Mutations of a minibinder against a GST N-terminal domain-containing protein

The target was a GST N-terminal domain-containing protein from Acanthochromis polyacanthus.

Target sequence: MAKDMTLLWGSGSPPCWKVQIMLEEKQLQGYNQKLLSFDKMEHKSQEVLDINPRGQLPSFKHGNIIVNESYGICFYLEVRETLQQVVLH

Starting minibinder sequence: MDDEAEAVKAILKRMAKALARRSGAGFPEYRKLLKELRDVISSASPENKEAIKEFAESVIEQFAQELAELVEEYGDDDDEEEDQ

Predicted starting complex, target first:
Amino acid sequence: MAKDMTLLWGSGSPPCWKVQIMLEEKQLQGYNQKLLSFDKMEHKSQEVLDINPRGQLPSFKHGNIIVNESYGICFYLEVRETLQQVVLH
Amino acid sequence: MDDEAEAVKAILKRMAKALARRSGAGFPEYRKLLKELRDVISSASPENKEAIKEFAESVIEQFAQELAELVEEYGDDDDEEEDQ
Repeated sequence: MAKDMTLLWGSGSPPCWKVQIMLEEKQLQGYNQKLLSFDKMEHKSQEVLDINPRGQLPSFKHGNIIVNESYGICFYLEVRETLQQVVLH
Repeated sequence: MDDEAEAVKAILKRMAKALARRSGAGFPEYRKLLKELRDVISSASPENKEAIKEFAESVIEQFAQELAELVEEYGDDDDEEEDQ
């Protein structure tokens, strides 16, 4: 389910909280997440800039797929989970 | 299968548009569409479910990117023109 999925996020960011709340509410697990420090300017690190040139969080990568906006991330993850649940039944 | 695939694509496109609406105005429609998506796929034959899933997975990346672009574009709209 979450193979090769990475979420870069920062504590205290409302857009990041939206994605985190959705993931916990749907009980999605097993994706890679990295908590980055806004205080240490890690959201402007090269790791973030390689995914999101604007240096903003949340940033999300799944294989070659990149989505750098909280609503897009939630849509992508929720639909993929729904598809897997329906097909497995 | 073509009819089911077109229905799924249309539902997904409407879901992305509903999420792009400002201030969460589209959440009720998004939730209704998610239920419709689940219903369409659940009613398909076992042989068609996997094909429909693979098709849906092929298009959700596009709609997720379009949604992200729309939300970022709306963030530059009327509220910022009043800015400072």

All structures were computed rather than measured, and every outcome is a prediction resting on the score of a modeled interface.

Variant 1 changed Ser42 to Ile, Ala56 to Ile and Glu72 to Lys, and was inferior by the score to the starting design. It could not be placed reliably on the target. In helix 3, Glu72 had formed a salt bridge with target Arg54, which lysine would probably repel, and Ala56 had rested against target Leu83. Ser42 had only grazed the target. The starting design remained the current lead.

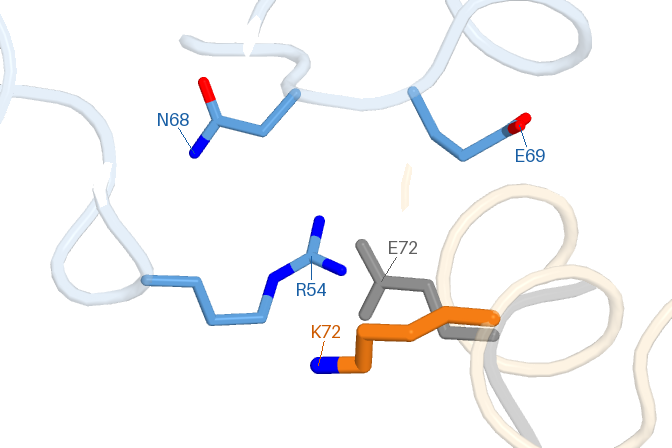
Glu72 to Lys near target Arg54, Asn68 and Glu69, with the old side chain gray, the new one orange and target residues blue. Dashes in these pictures mark polar contacts in a single prediction; a bond that most other predictions lack is treated as absent in the text.

Variant 2, Tyr30 to His and Leu34 to Met in helix 2, also scored as inferior. Histidine retained the hydrogen bond to target Glu78 but not the larger ring's packing against it, which may have been the cost. Methionine touched target Glu78 and Thr82, as leucine had.

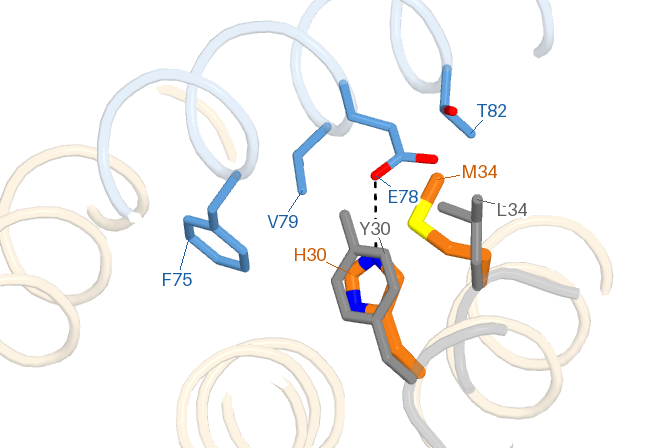
Tyr30 to His and Leu34 to Met beside target Phe75, Glu78, Val79 and Thr82.

Variant 3 combined Lys53 to Ala with Glu72 to Tyr and was superior by the score. Alanine gave up lysine's packing against target Gln84 and Val87. Tyrosine lay against target Arg54, Gln56, Asn68 and Glu69, and hydrogen-bonded to Asn52 and the Glu69 backbone. The binder's own Glu69 took over the salt bridge to Arg54, so the ring plausibly added contact without sacrificing a charge pair. Both mutations entered the current lead.

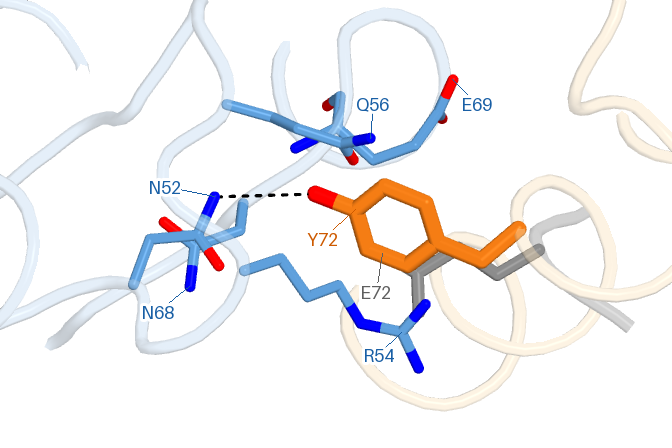
Glu72 to Tyr among target Asn52, Arg54, Gln56, Asn68 and Glu69.

Variant 4 changed Glu73 to Arg, Glu82 to Asn and Asp83 to Asn, and the score rated it far superior. None of these positions had held a lasting contact, and only Asn82 gained one, a backbone hydrogen bond to target Gln56. The binder's C-terminal tail, however, now engaged the target: Glu80 met Pro14, and Glu81 met Pro15 and bonded to Gln56. Reducing the negative charge may have let this acidic tail settle, although Tyr72 lost some contacts. This variant became the current lead.

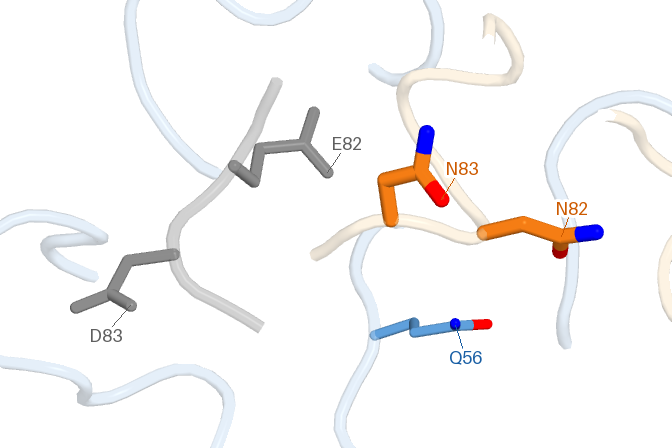
Glu82 to Asn and Asp83 to Asn with target Gln56, the old binder overlaid on the new pose.

Variant 5, Leu34 to Tyr with Leu37 to Phe, was far inferior to the current lead by the score. Tyr34 added a hydrogen bond to target Thr82, and Phe37 reached target Val79, Thr82 and Leu83, where leucine had only brushed Val79. Binder Tyr30, Arg38 and Glu80 lost contacts, suggesting that the two rings disturbed the surrounding fit.

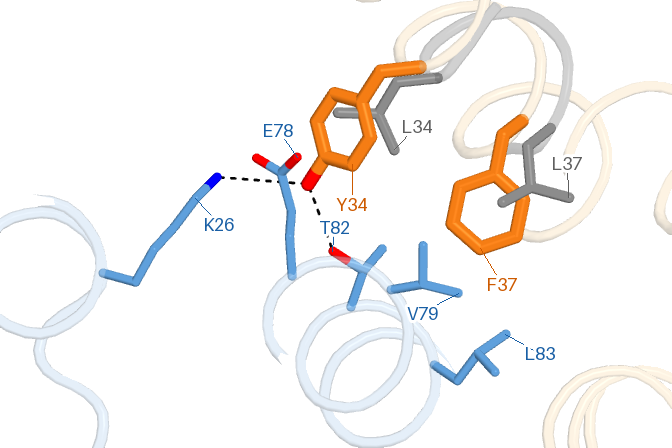
Leu34 to Tyr and Leu37 to Phe facing target Glu78, Val79, Thr82 and Leu83.

Variant 6 paired Leu37 to Phe with Tyr72 to Ala and proved inferior by the score. Phe37 made the same added contacts, and alanine still touched target Arg54, though with less surface to offer. In helix 1, Leu12 left target Val79, while Leu19 and the nearby Arg22 left target Tyr71.

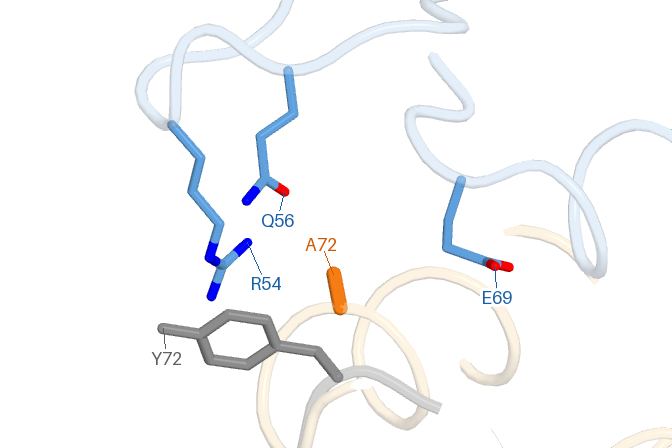
Tyr72 to Ala near target Arg54, Gln56 and Glu69.

Variant 7 changed Ser42 to Glu and Ala56 to Gly, with an inferior score. Glutamate gained contact with target Val86, but glycine nearly lost target Leu83, and two backbone hydrogen bonds from the tail disappeared. Removing the alanine methyl may have loosened both the packing and helix 3 itself.

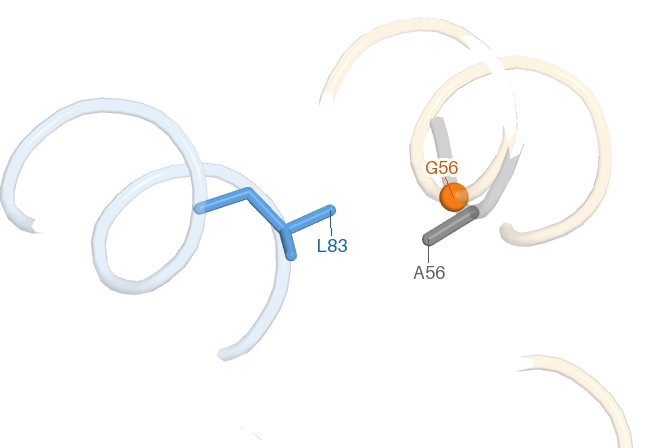
Ala56 to Gly opposite target Leu83.

Variant 8 carried Ile60 to Ala and Glu81 to Leu, and was far inferior by the score. Ile60 had spanned target Phe75, Tyr76, Val79, Arg80 and Leu83, whereas alanine reached only Val79. Glu81 had hydrogen-bonded to both the side chain and backbone of target Ser70. Leucine cannot supply such side-chain bonds, and it moved toward target Gly12 and Phe38. Either loss could account for the result.

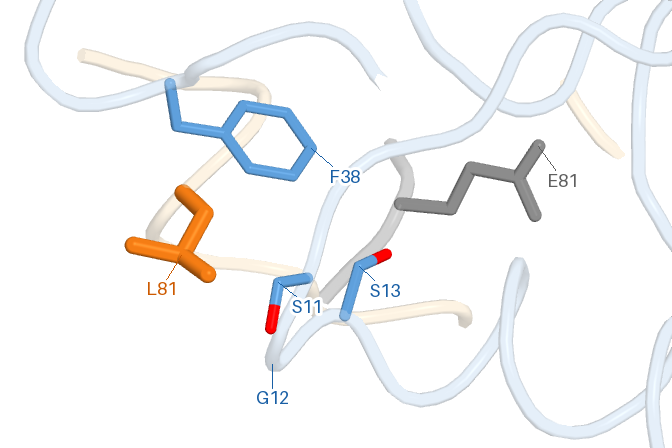
Glu81 to Leu near target Gly12, Ser13 and Phe38, the old binder overlaid on the new pose.

Variant 9 comprised Leu34 to Tyr, Leu37 to Phe and Glu50 to Arg. Its score was far inferior. The rings made the contacts seen in variant 5, and binder Tyr30 and Arg38 again parted from target Phe75 and Val86, respectively. Position 50 stayed clear of the target with either charge.

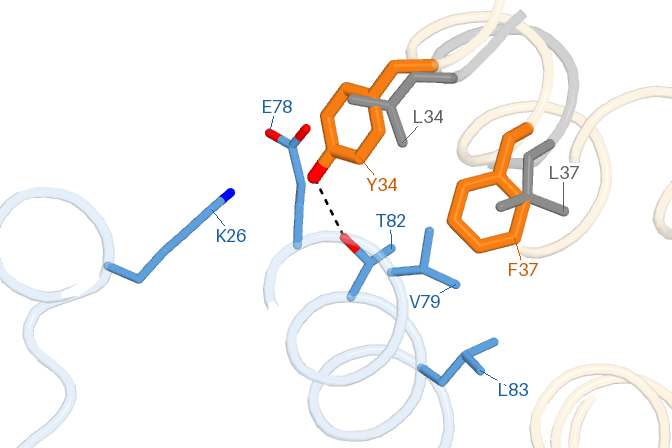
Leu34 to Tyr and Leu37 to Phe alongside target Glu78, Val79, Thr82 and Leu83.

Variant 10, with Leu37 to Phe, Arg38 to Lys and Glu50 to Arg, likewise scored as far inferior. Lysine kept target Thr82 but lacked arginine's contact with Val86, and Arg50 remained unengaged. Phe37 again gained contacts while others lapsed, including that of binder Tyr30 with target Phe75, consistent with a ring too bulky for this spot.

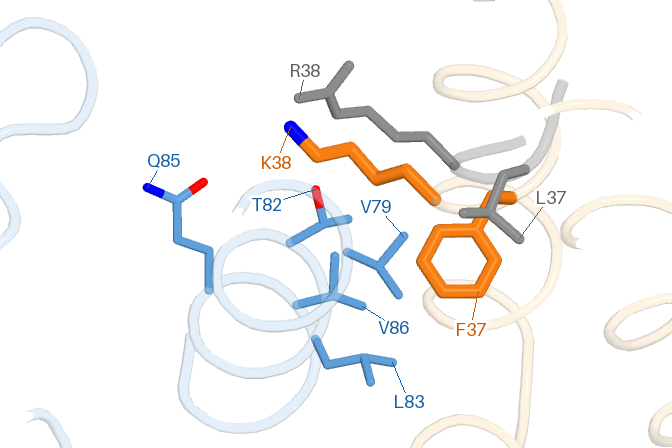
Arg38 to Lys and Leu37 to Phe by target Val79, Thr82, Leu83 and Val86.

Variant 11 introduced Ala20 to Thr, Leu34 to Tyr and Gln65 to Pro, and the score judged it far inferior. Position 20 stayed off the interface, and Tyr34 again bonded to target Thr82. Proline touched target Val67, where glutamine had skimmed Ile66, but it lacks a backbone amide hydrogen and may have strained helix 3. Binder Ile60 lost target Arg80.

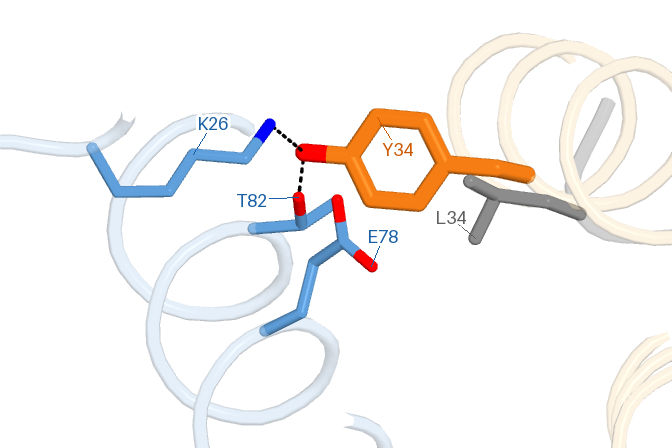
Leu34 to Tyr near target Lys26, Glu78 and Thr82.

Variant 12 changed Ala56 to Val, Tyr72 to Glu and Asn82 to Leu. It was far inferior by the score. Valine kept the contact with target Leu83. Glutamate made only glancing contact with target Arg54 and did not recover its original salt bridge, while Leu82 lost the backbone bond to target Gln56.

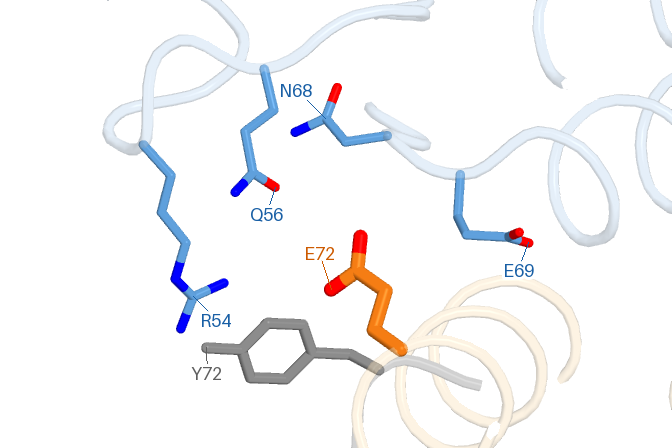
Tyr72 to Glu near target Arg54, Gln56, Asn68 and Glu69.

Variant 13, Ala56 to Gly with Glu57 to Leu, returned a far inferior score. Leucine nestled against target Arg80 and Leu83, improving on glutamate's faint contact, but glycine again drew away from Leu83. Binder Leu19 lost target Tyr71 and binder Phe63 lost target Phe75, hinting that the helices had shifted.

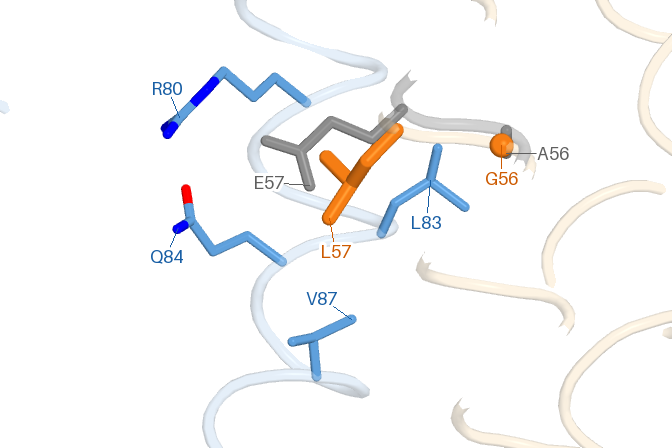
Glu57 to Leu and Ala56 to Gly opposite target Arg80, Leu83, Gln84 and Val87.

Variant 14 combined Ala16 to Ser, Phe27 to Leu and Leu34 to Gln, and by the score it was far inferior. Serine still touched target Phe75, but Leu27 no longer reached target Tyr71, and Gln34 only grazed target Glu78 and Thr82. Each mutation made a side chain smaller or more polar, probably weakening the hydrophobic face.

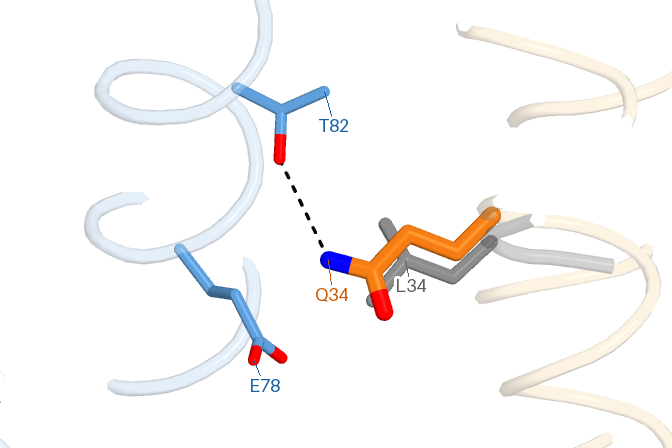
Leu34 to Gln beside target Glu78 and Thr82.

Variant 15 changed Tyr30 to Phe, Leu37 to Phe and Glu61 to Arg, and also scored as far inferior. Without its hydroxyl, residue 30 lost the hydrogen bond to target Glu78, although it gained Val79. Arg61 touched target Ile65 as glutamate had. Phe37 made its usual contacts, while binder Leu19 and Arg22 left target Tyr71.

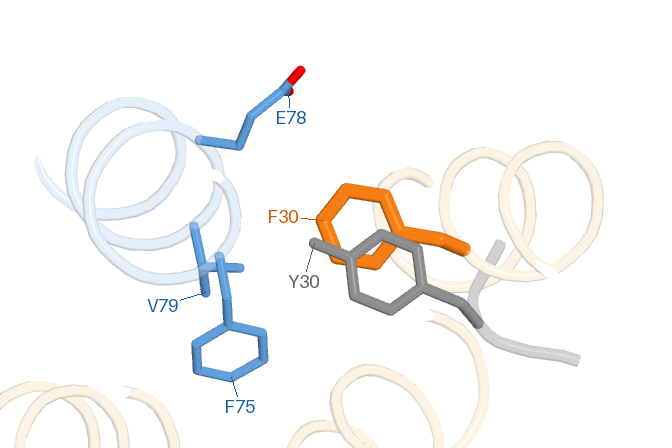
Tyr30 to Phe against target Phe75, Glu78 and Val79.

Variant 16, Ala64 to Trp with Tyr72 to Ser, was far inferior by the score, and its position on the target was uncertain. Ala64 had sat against target Phe75, where tryptophan may not fit, and serine removed the ring that had lain against target Arg54. No dependable contacts were available to test either explanation.

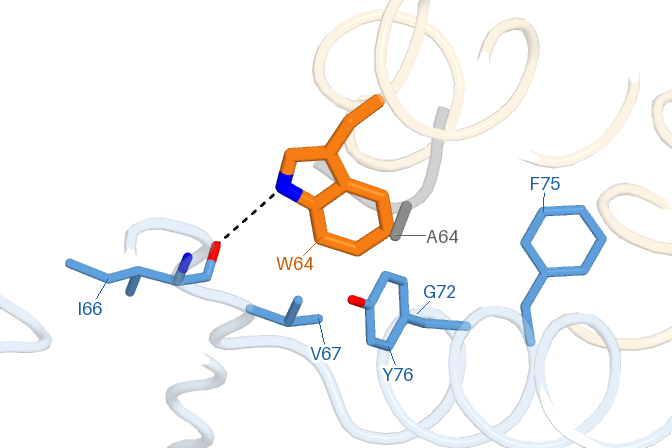
Ala64 to Trp near target Val67, Gly72, Phe75 and Tyr76.

Variant 17 carried Ile60 to Ser and Gln84 to Ala, giving a far inferior score. Serine kept only target Phe75 and Val79 from isoleucine's broad patch. Binder Gln84 had touched target Phe38, Gln56 and Leu57 and hydrogen-bonded to Lys44 and Leu57, but alanine held none of these. Binder Glu80 and Glu81 also left the target prolines, suggesting that the tail had lost an anchor.

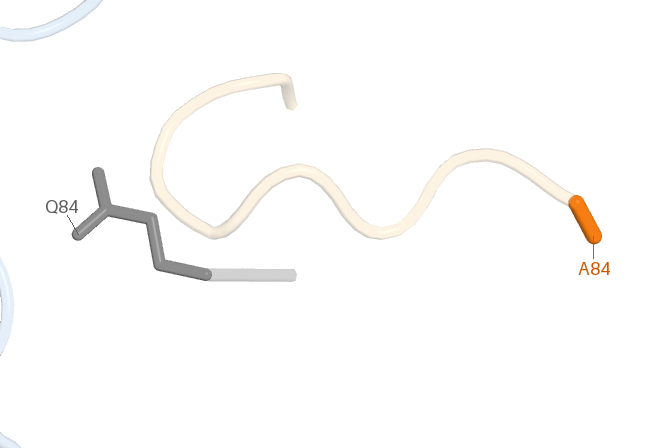
Gln84 to Ala, the old binder overlaid on the new pose, with no target residue close enough to be drawn.

Variant 18 changed Ala64 to Met and Glu81 to Leu, and the score placed it as far inferior. Methionine contacted target Ile65, Val67 and Tyr76 in place of Phe75. Leu81 again forfeited the hydrogen bonds to target Ser70 and lay near target Ser13 and Phe38, with the tail apparently rearranged.

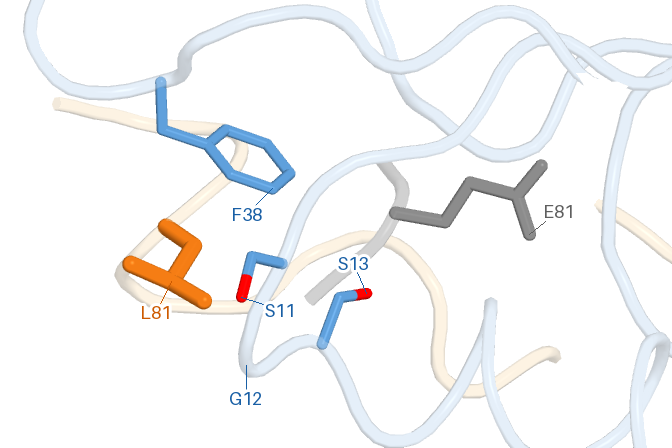
Glu81 to Leu by target Gly12, Ser13 and Phe38, the old binder overlaid on the new pose.

Variant 4 was the best design overall, far superior to the start by the score and with a confidently predicted interface. It carried Lys53 to Ala, Glu72 to Tyr, Glu73 to Arg, Glu82 to Asn and Asp83 to Asn.

Final sequence: MDDEAEAVKAILKRMAKALARRSGAGFPEYRKLLKELRDVISSASPENKEAIAEFAESVIEQFAQELAELVYRYGDDDDEENNQ

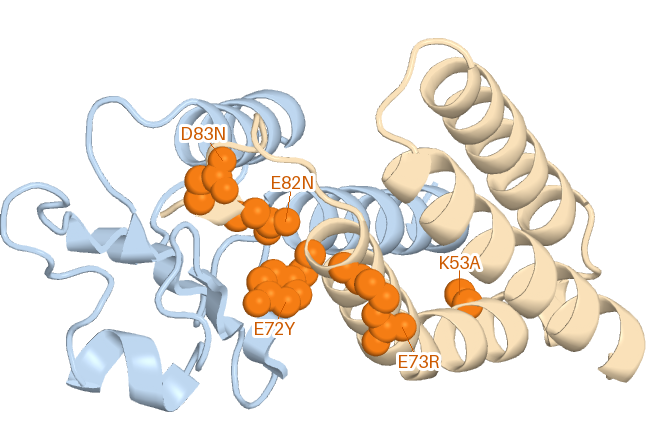
The final complex, with the target pale blue, the binder pale orange and side chains that differ from the start as orange spheres.

Because every variant carried several mutations, individual preferences remain inferences. The predictions favored a close-fitting, largely hydrophobic face against the target's helical surface from Tyr71 to Val86. Binder Ile60 supplied broad aliphatic contact, Leu19 and Phe27 covered target Tyr71, and Met15, Ala16, Phe63 and Leu67 surrounded target Phe75. Alanine was favored at binder positions 56 and 64, leucine at 34 and 37, and a long arginine at 38. Tyr30 provided both a ring and a hydrogen bond to target Glu78.

At the target's polar loops, the predictions favored binder Tyr72 and Glu69 beside Arg54, and a less acidic tail that retained Glu81 for target Ser70, Asn82 near target Gln56 and Gln84 for target Leu57. They disfavored designs with aromatic rings at 34 or 37, glycine or larger residues at 56, bulk at 64, small residues at 60, proline within helix 3, or nonpolar replacements in the tail. Extra contacts at one position repeatedly failed to improve the score when established ones were lost elsewhere.